Student: The target is a peptidase S24/S26A/S26B/S26C domain-containing protein from Lactococcus.

Target sequence: MMENEKEKTELRHIKISAIINASDEHEPDIKNEQVVGLEPLRGQELENGEYYFIKYQGKKMIRKIYFAENGLMLIRVNPKYPSEYYEFTEDKGKQLVVLAKINIHYKFNK

Starting minibinder: QTLRIRIPPTDPFSRRAIREVRRFLRRVKNPNRKIVEKLLEYFLQEFYRYYKKRGKGNFGFDVSIEVDDDGMTLFQVSDEGDDDDFDDDQ

Folding the sequences together gives this model.
């Protein structure tokens, strides 16, 4: 019996995720109807100034994240929309969960 | 609102699955229905090509489409090798 455990595992773990944006919250960086890719986190820390797909206060959203002293600044780059400050907490019900890194240069858009 | 469908390995380009997606997007009044449909066709073709190139694999796919109140659409496609969405029980 031939056993190629590495390649069989790679084939079984393929997942592709994307978001179709539906707002002007991140114009001009992300336009309405633009498709962005979701990249899994590699167990690494967040990168200052990058876009992330997050779950916060029961809602999933796209935010540009900047580090702050005891939390994160959650930015919508369109200046019409206010910045938000998320203070780190041990209350799991109030925690921000980072689901994926956003790739705004997703190849589907050409 | 979320649609989850499985595309069986015997019908990887299922017109039935595409019709189900189209019906769902119309029901929830998704503003980007054509884009979502094209994205589905694109990824099903990419997955088929990937498995064909690498030899015999499982052609079954799980598709998940989630639309929020603002119309933002989360689209996911994975092979059926795993039941966890997402390898992230963490």
């Amino acid at each position: 019996m031939m056993e190629n455990e590495k390649e069989k595992t790679e084939l079984r773990h393929i997942k592709i995720s994307a978001i179709i944006n539906a707002s002007d919250e991140h114009e001009p960086d992300i336009k309405n109807e633009q498709v962005v890719g979701l990249e899994p986190l590699r167990g690494q820390e967040l990168e200052n100034g990058e876009y992330y797909f997050i779950k916060y206060q029961g809602k999933k959203m796209i935010r540009k994240i900047y580090f702050a002293e005891n939390g994160l600044m959650l930015i919508r780059v369109n200046p019409k929309y206010p910045s938000e400050y998320y203070e780190f907490t041990e209350d799991k019900g109030k925690q921000l969960v980072v689901l994926a890194k956003i790739n705004i240069h997703y190849k589907f858009n050409k | 609102q979320t649609l989850r469908i499985r595309i069986p390995p015997t019908d990887p380009f299922s017109r039935r699955a595409i019709r189900e997606v189209r019906r769902f997007l119309r029901r929830v009044k998704n503003p980007n229905r054509k884009i979502v449909e094209k994205l589905l066709e694109y990824f099903l073709q990419e997955f088929y090509r990937y498995y064909k190139k690498r030899g015999k694999g499982n052609f079954g796919f799980d598709v998940s489409i989630e639309v929020d109140d603002d119309g933002m659409t989360l689209f996911q496609v994975s092979d059926e090798g795993d039941d966890d969405d997402f390898d992230d029980d963490q």

Tutor: Every structure and outcome here is a prediction, with no measured affinity behind it.

Student: The binder's Phe47, in helix 2, rests on target Ile14 and Ile16, Asp68 grazes target Lys60, and Phe86 has no steady partner. Do Phe47Trp, Asp68Pro and Phe86Trp weaken binding?

Tutor: Yes, predicted binding is far weaker, and the parent stays. No reliable pose emerges. Tryptophan may crowd the isoleucines, or proline may disrupt strand 2.

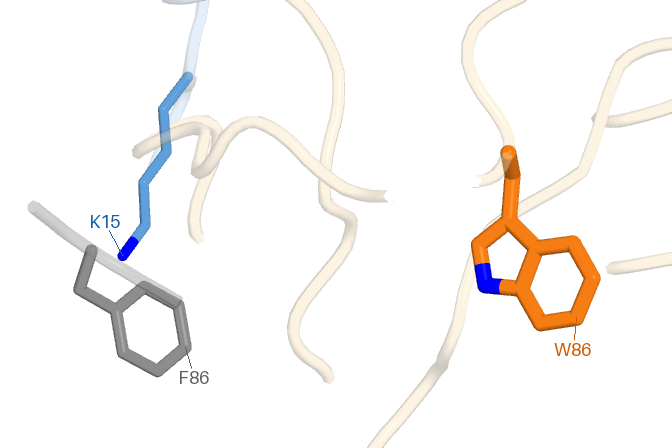
Phe86Trp overlaid on the parent's pose, with the old side chain gray, the new orange and target Lys15 blue. Dashes in these pictures mark polar contacts in a single prediction; some don't hold up in repeat predictions, and the text doesn't count them.

Student: Tyr51 in helix 2 brushes target Ile14, and Gly71 in strand 3 brushes target Ala22. With Tyr51Ser and Gly71Tyr, would binding suffer?

Tutor: Yes, it is predicted to suffer badly. The binder cannot be placed confidently. Perhaps serine removes helix packing, or tyrosine cannot fit where glycine does.

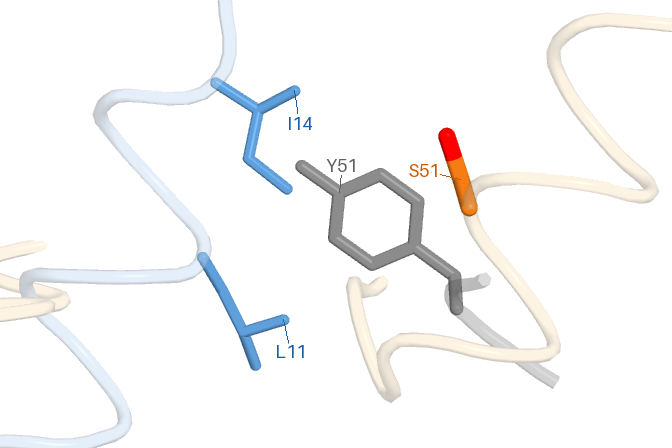
Tyr51Ser overlaid on the parent's pose, with target Leu11 and Ile14.

Student: The binder's loop residues Gly81 and Asp85 lack steady contacts. Are Gly81Gln and Asp85Tyr likely to make it stickier?

Tutor: No, predicted binding is about the same, so neither is kept. Tyr85 reaches target Lys15, Ser17 and Pro40, without evident benefit.

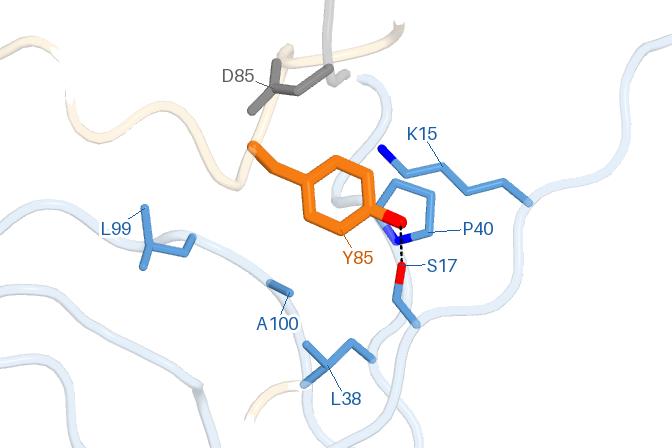
Asp85Tyr, the parent overlaid on the variant's pose, with target Lys15, Ser17 and Pro40.

Student: Ile35 in helix 2 touches target Ile20 and Glu33, while the binder's Glu80 has no steady partner. Are Ile35Val and Glu80Asp worth keeping?

Tutor: Yes, predicted binding improves, making this the parent. Val35 keeps both partners and Asp80 has none. The binder's Asn32 now meets target Glu33 and hydrogen-bonds to target Asn21's backbone, so the smaller valine may let it settle closer.

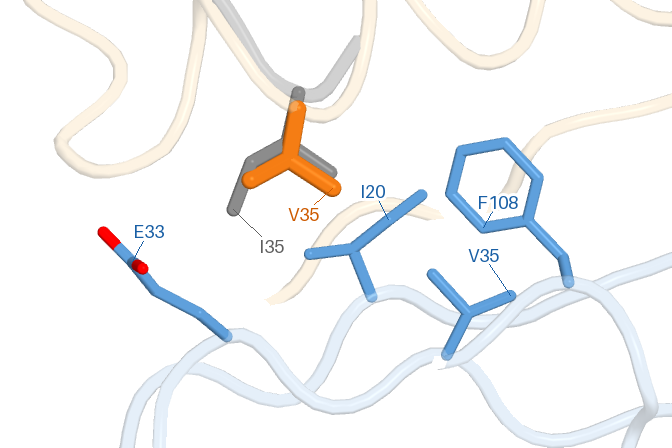
Ile35Val with target Ile20 and Glu33.

Student: Leu74 in strand 3 skims target Ala18, Ile19, Leu38 and Phe53, and the binder's Asp89 is unengaged. Do Leu74Gln and Asp89Lys weaken binding?

Tutor: Yes, it is modelled as weaker. Gln74 lies against target Leu38 and Phe53, and the binder's Asn32 loses its new hydrogen bond. An amide probably suits this oily patch poorly.

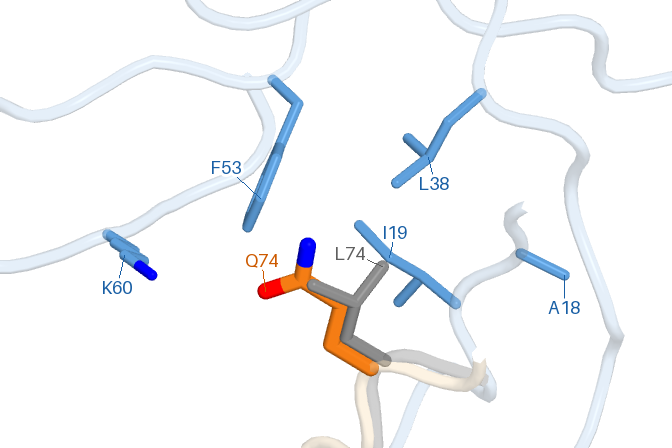
Leu74Gln with target Ile19, Leu38 and Phe53.

Student: In strand 3, Met72 contacts target Ile19, Phe53 and Ile62, and Phe75 pairs backbones with target Ala18. Would binding suffer with Met72Asn and Phe75Leu?

Tutor: No, it is predicted to improve, and both carry forward. Asn72 hydrogen-bonds to the backbone of target Ala22 and Ser23, while Leu75 keeps the pairing. The binder's Phe43 gains target Ala18, and its Leu74 gains target Ile19. The strand may sit better, though neither mutation can take sole credit.

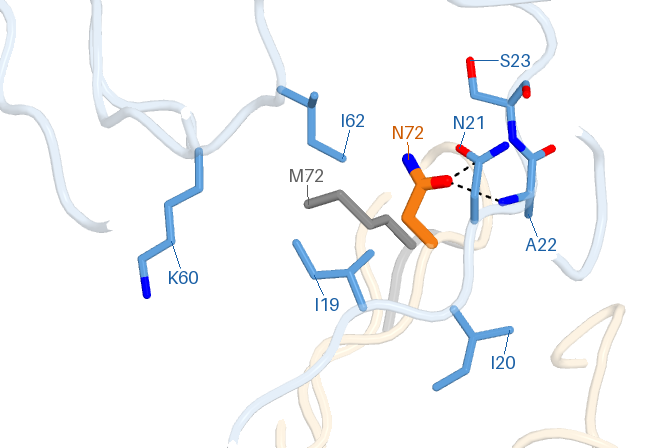
Met72Asn with target Ile19, Ala22 and Ser23.

Student: Phe43 in helix 2 covers target Ile16, Ala18 and Tyr106, and Gly71 grazes target Ala22. Are Phe43Ile and Gly71Ser likely to make the binder stickier?

Tutor: No, computed binding hardly moves, so the parent stays. Ile43 retains only Ile16, and Ser71 still grazes Ala22. New contacts elsewhere, with target Glu33 and Phe108, may compensate.

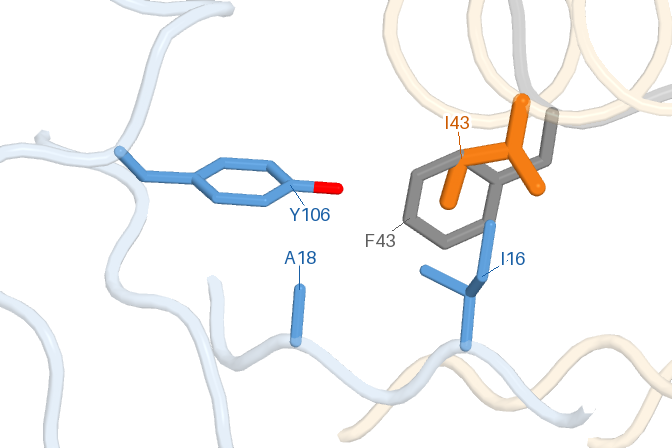
Phe43Ile with target Ile16, Ala18 and Tyr106.

Student: Arg54 in helix 2 brushes target Glu7 and Leu11. Asp79 in strand 3 touches target His13 and hydrogen-bonds to target Ile14's backbone. Are Arg54Pro and Asp79Glu worth adopting?

Tutor: No, predicted binding declines sharply. Pro54 has no steady contact, and Glu79 only touches target Arg12. The longer acid may spoil the hydrogen-bond geometry, and proline may distort the helix.

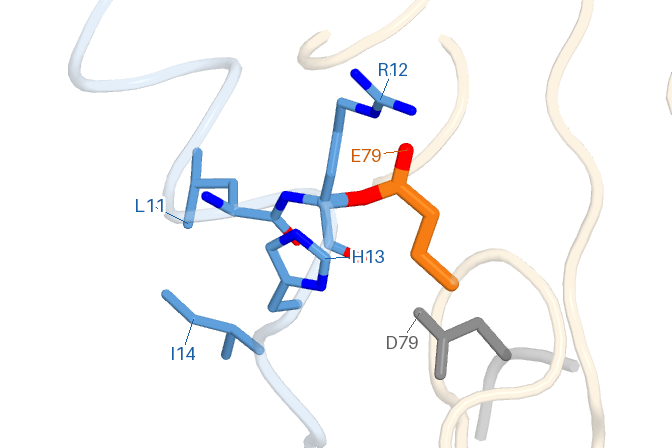
Asp79Glu with target Arg12, His13 and Ile14.

Student: The binder's loop residue Asn32 contacts target Ile20, Asn21 and Glu33, its Gly57 has no steady partner, and its Asp79 holds target His13 and Ile14. Do Asn32Val, Gly57Lys and Asp79Asn weaken binding?

Tutor: No, predicted binding is stronger, and this becomes the parent. Val32 nestles against target Ile20, Ala22 and Glu33, while Lys57 stays free. Asn79 keeps the Ile14 bonds and adds hydrogen bonds to target Arg12's backbone and His13. The binder's Tyr50 also bonds to that backbone. Unlike aspartate, asparagine's side chain donates hydrogen bonds, which may help, though its effect isn't isolated.

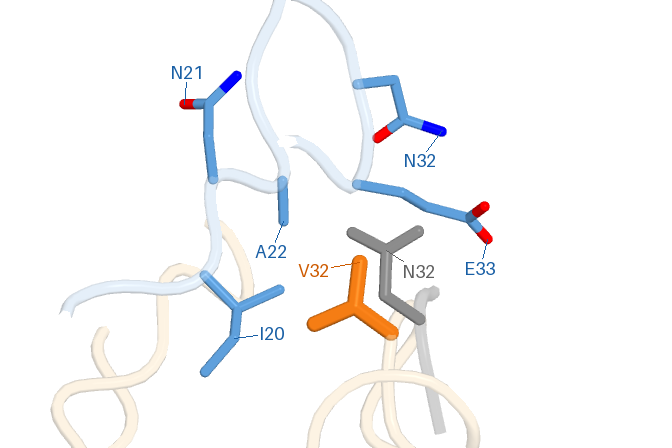
Asn32Val with target Ile20, Ala22 and Glu33.

Student: Glu46 in helix 2 lacks steady contacts, and loop residue Asp83 skims target His13 and Lys15. Would binding suffer with Glu46Arg and Asp83Pro?

Tutor: No, it is expected to hold steady, and the parent stays. Arg46 just reaches target Ile16 and Tyr106, Pro83 disengages, and Asn79 loses a hydrogen bond to target His13. Both mutated positions seem peripheral.

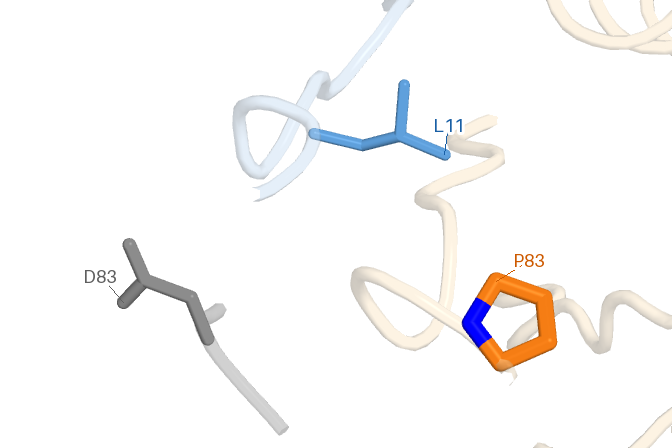
Asp83Pro, the parent overlaid on the variant's pose, with target Leu11.

Student: Gln76 in strand 3 lies against target Lys15 and hydrogen-bonds to target Ser17, while loop residue Asp87 grazes target Lys60. Are Gln76Val and Asp87Phe likely to make the binder stickier?

Tutor: No, it is predicted to be far less sticky. With no dependable pose, the cause is uncertain, but valine cannot make glutamine's side-chain hydrogen bond.

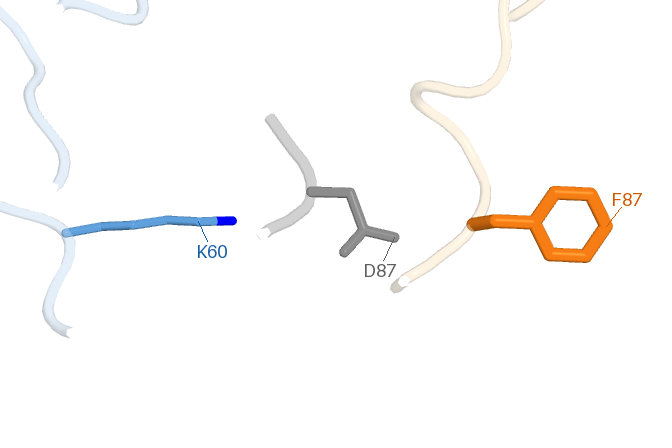
Asp87Phe overlaid on the parent's pose, with target Lys60.

Student: The binder's loop residue Lys56 touches target Thr9 and Leu11, and Leu75 pairs with target Ala18. Are Lys56Asn and Leu75Ala worth keeping?

Tutor: No, modelled binding declines. Asn56 loses both partners. Ala75 keeps the backbone bond, but neighboring Leu74 leaves target Ile19. The shorter side chains probably supply too little packing.

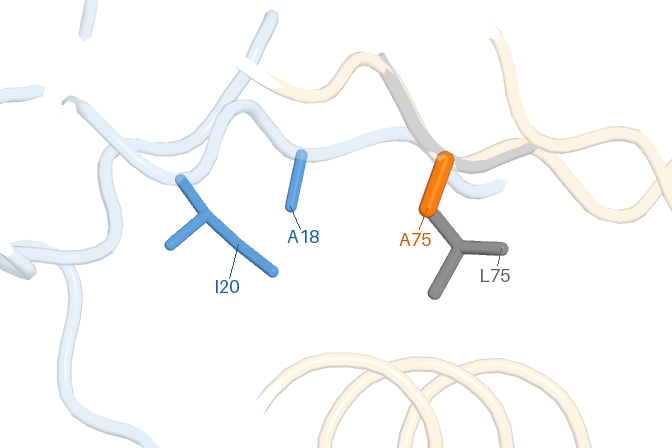
Leu75Ala with target Ala18 and Ile20.

Student: The binder's loop residue Pro31 brushes target Ala22 and Glu33, and Leu75 has that same pairing. Do Pro31Glu and Leu75Met weaken binding?

Tutor: Yes, predicted binding is much weaker. Met75 preserves the pairing, but Glu31 sits against target Glu33, and Val32 loses target Ala22 and Glu33. Charge repulsion plausibly displaces the loop.

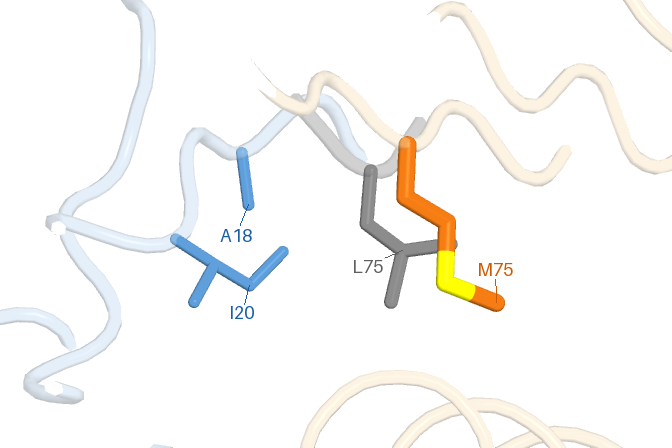
Leu75Met with target Ala18 and Ile20.

Student: Tyr50 in helix 2 contacts target Leu11, Ile14 and Arg12's backbone, while Asn72 bonds to target Ala22 and Ser23. Would binding suffer with Tyr50Arg and Asn72Ile?

Tutor: Yes, it is predicted to suffer. Arg50 rests on target Ile14 and Ile16, and Ile72 on target Ile19, Phe53 and Met61. The new contacts apparently don't repay the lost hydrogen bonds and reduced packing around target Leu11.

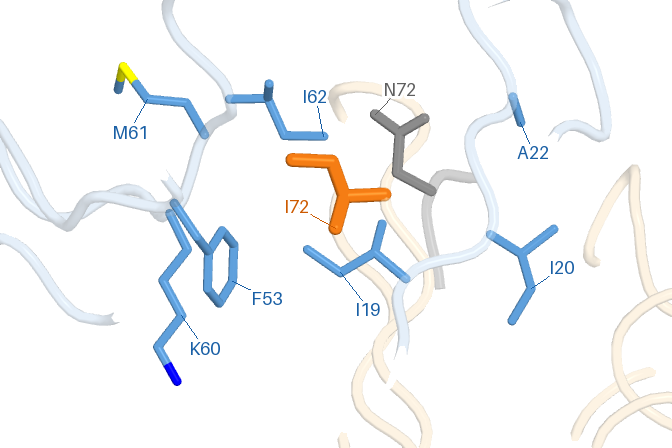
Asn72Ile with target Ile19, Phe53 and Met61.

Student: In strand 3, Leu74 touches target Ile19 and Phe53, and Leu75 pairs with target Ala18. Are Leu74Met and Leu75Gln likely to make the binder stickier?

Tutor: No, computed binding is far weaker. No trustworthy pose emerges. A polar residue at 75 may unsettle the strand's packing, though methionine could contribute.

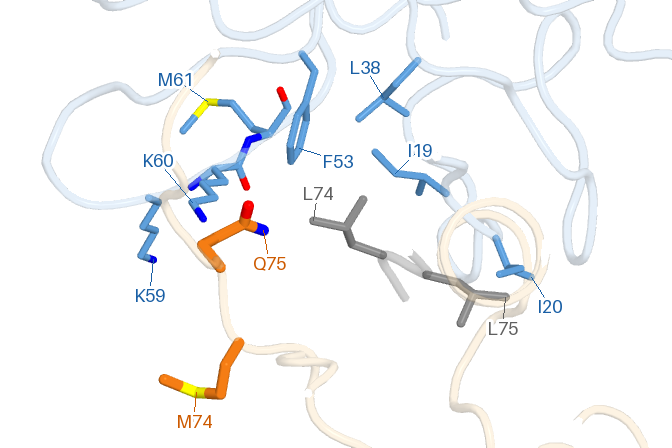
Leu74Met and Leu75Gln overlaid on the parent's pose, with target Ile19, Ile20 and Phe53.

Student: The binder's loop residue Asp70 lies near target Glu25, a like charge, and Leu75 still pairs with target Ala18. Are Asp70Met and Leu75Asn worth adopting?

Tutor: No, predicted binding falls steeply, leaving no convincing pose. Any relief from repulsion may be outweighed by a polar side chain at 75.

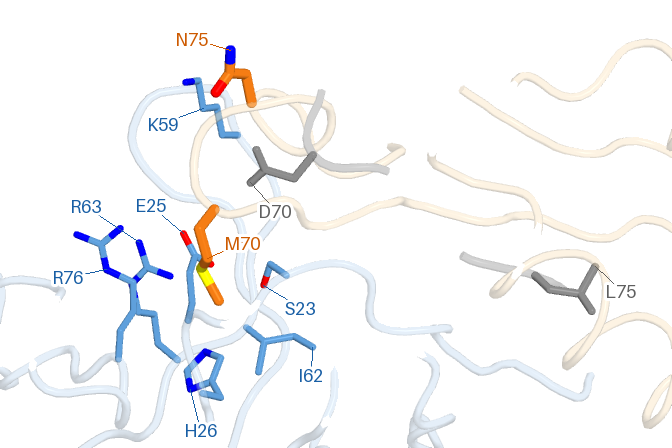
Leu75Asn and Asp70Met overlaid on the parent's pose, with target Ser23, Glu25 and Lys59.

Student: Lys38 in helix 2 grazes target Phe108, and loop residue Phe59 touches target Leu11. Do Lys38Ile and Phe59Pro weaken binding?

Tutor: No, predicted binding is essentially unchanged, so neither is kept. Ile38 settles on Phe108 and Pro59 retains Leu11, but contacts lost elsewhere with target Leu11, Arg12 and Tyr106 may cancel any gain.

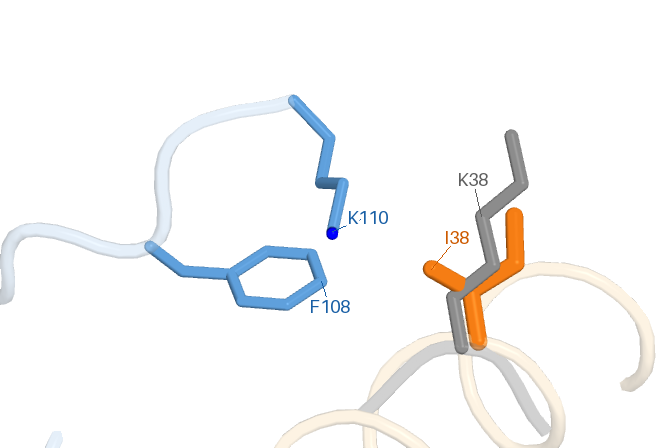
Lys38Ile with target Phe108 and Lys110.

Student: Which design comes out best?

Tutor: The one carrying Asn32Val, Ile35Val, Gly57Lys, Met72Asn, Phe75Leu, Asp79Asn and Glu80Asp, which is predicted to bind far better than the start.

Its sequence: QTLRIRIPPTDPFSRRAIREVRRFLRRVKNPVRKVVEKLLEYFLQEFYRYYKKRGKKNFGFDVSIEVDDDGNTLLQVSNDGDDDDFDDDQ

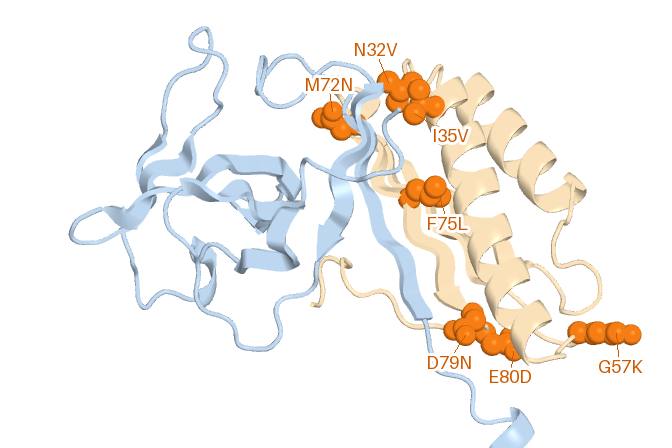
The final complex, with the target pale blue, the binder pale orange and the changed side chains as orange spheres.

Student: What does this target want from a binder?

Tutor: The predictions favor a strand whose residues 73, 75, 77 and 79 pair backbones with target Ile20, Ala18, Ile16 and Ile14. They favor hydrogen-bonding amides at binder positions 72, 76 and 79, and leucines at 74 and 75.

Alongside, they favor a hydrophobic binder face: small valines at 32 and 35 against target Ile20, Leu39 and Tyr42 against target Phe108, and aromatics at 43, 47 and 50 over target Ile16, Ile14 and Leu11, though isoleucine seems tolerable at 43.

Because the mutations come in groups, the warnings are tentative. The predictions lean against polar residues at 74 or 75, glutamate at 31 or 79, prolines in helix 2 or strand 2, and trading the strand's hydrogen-bonding side chains for hydrophobic ones.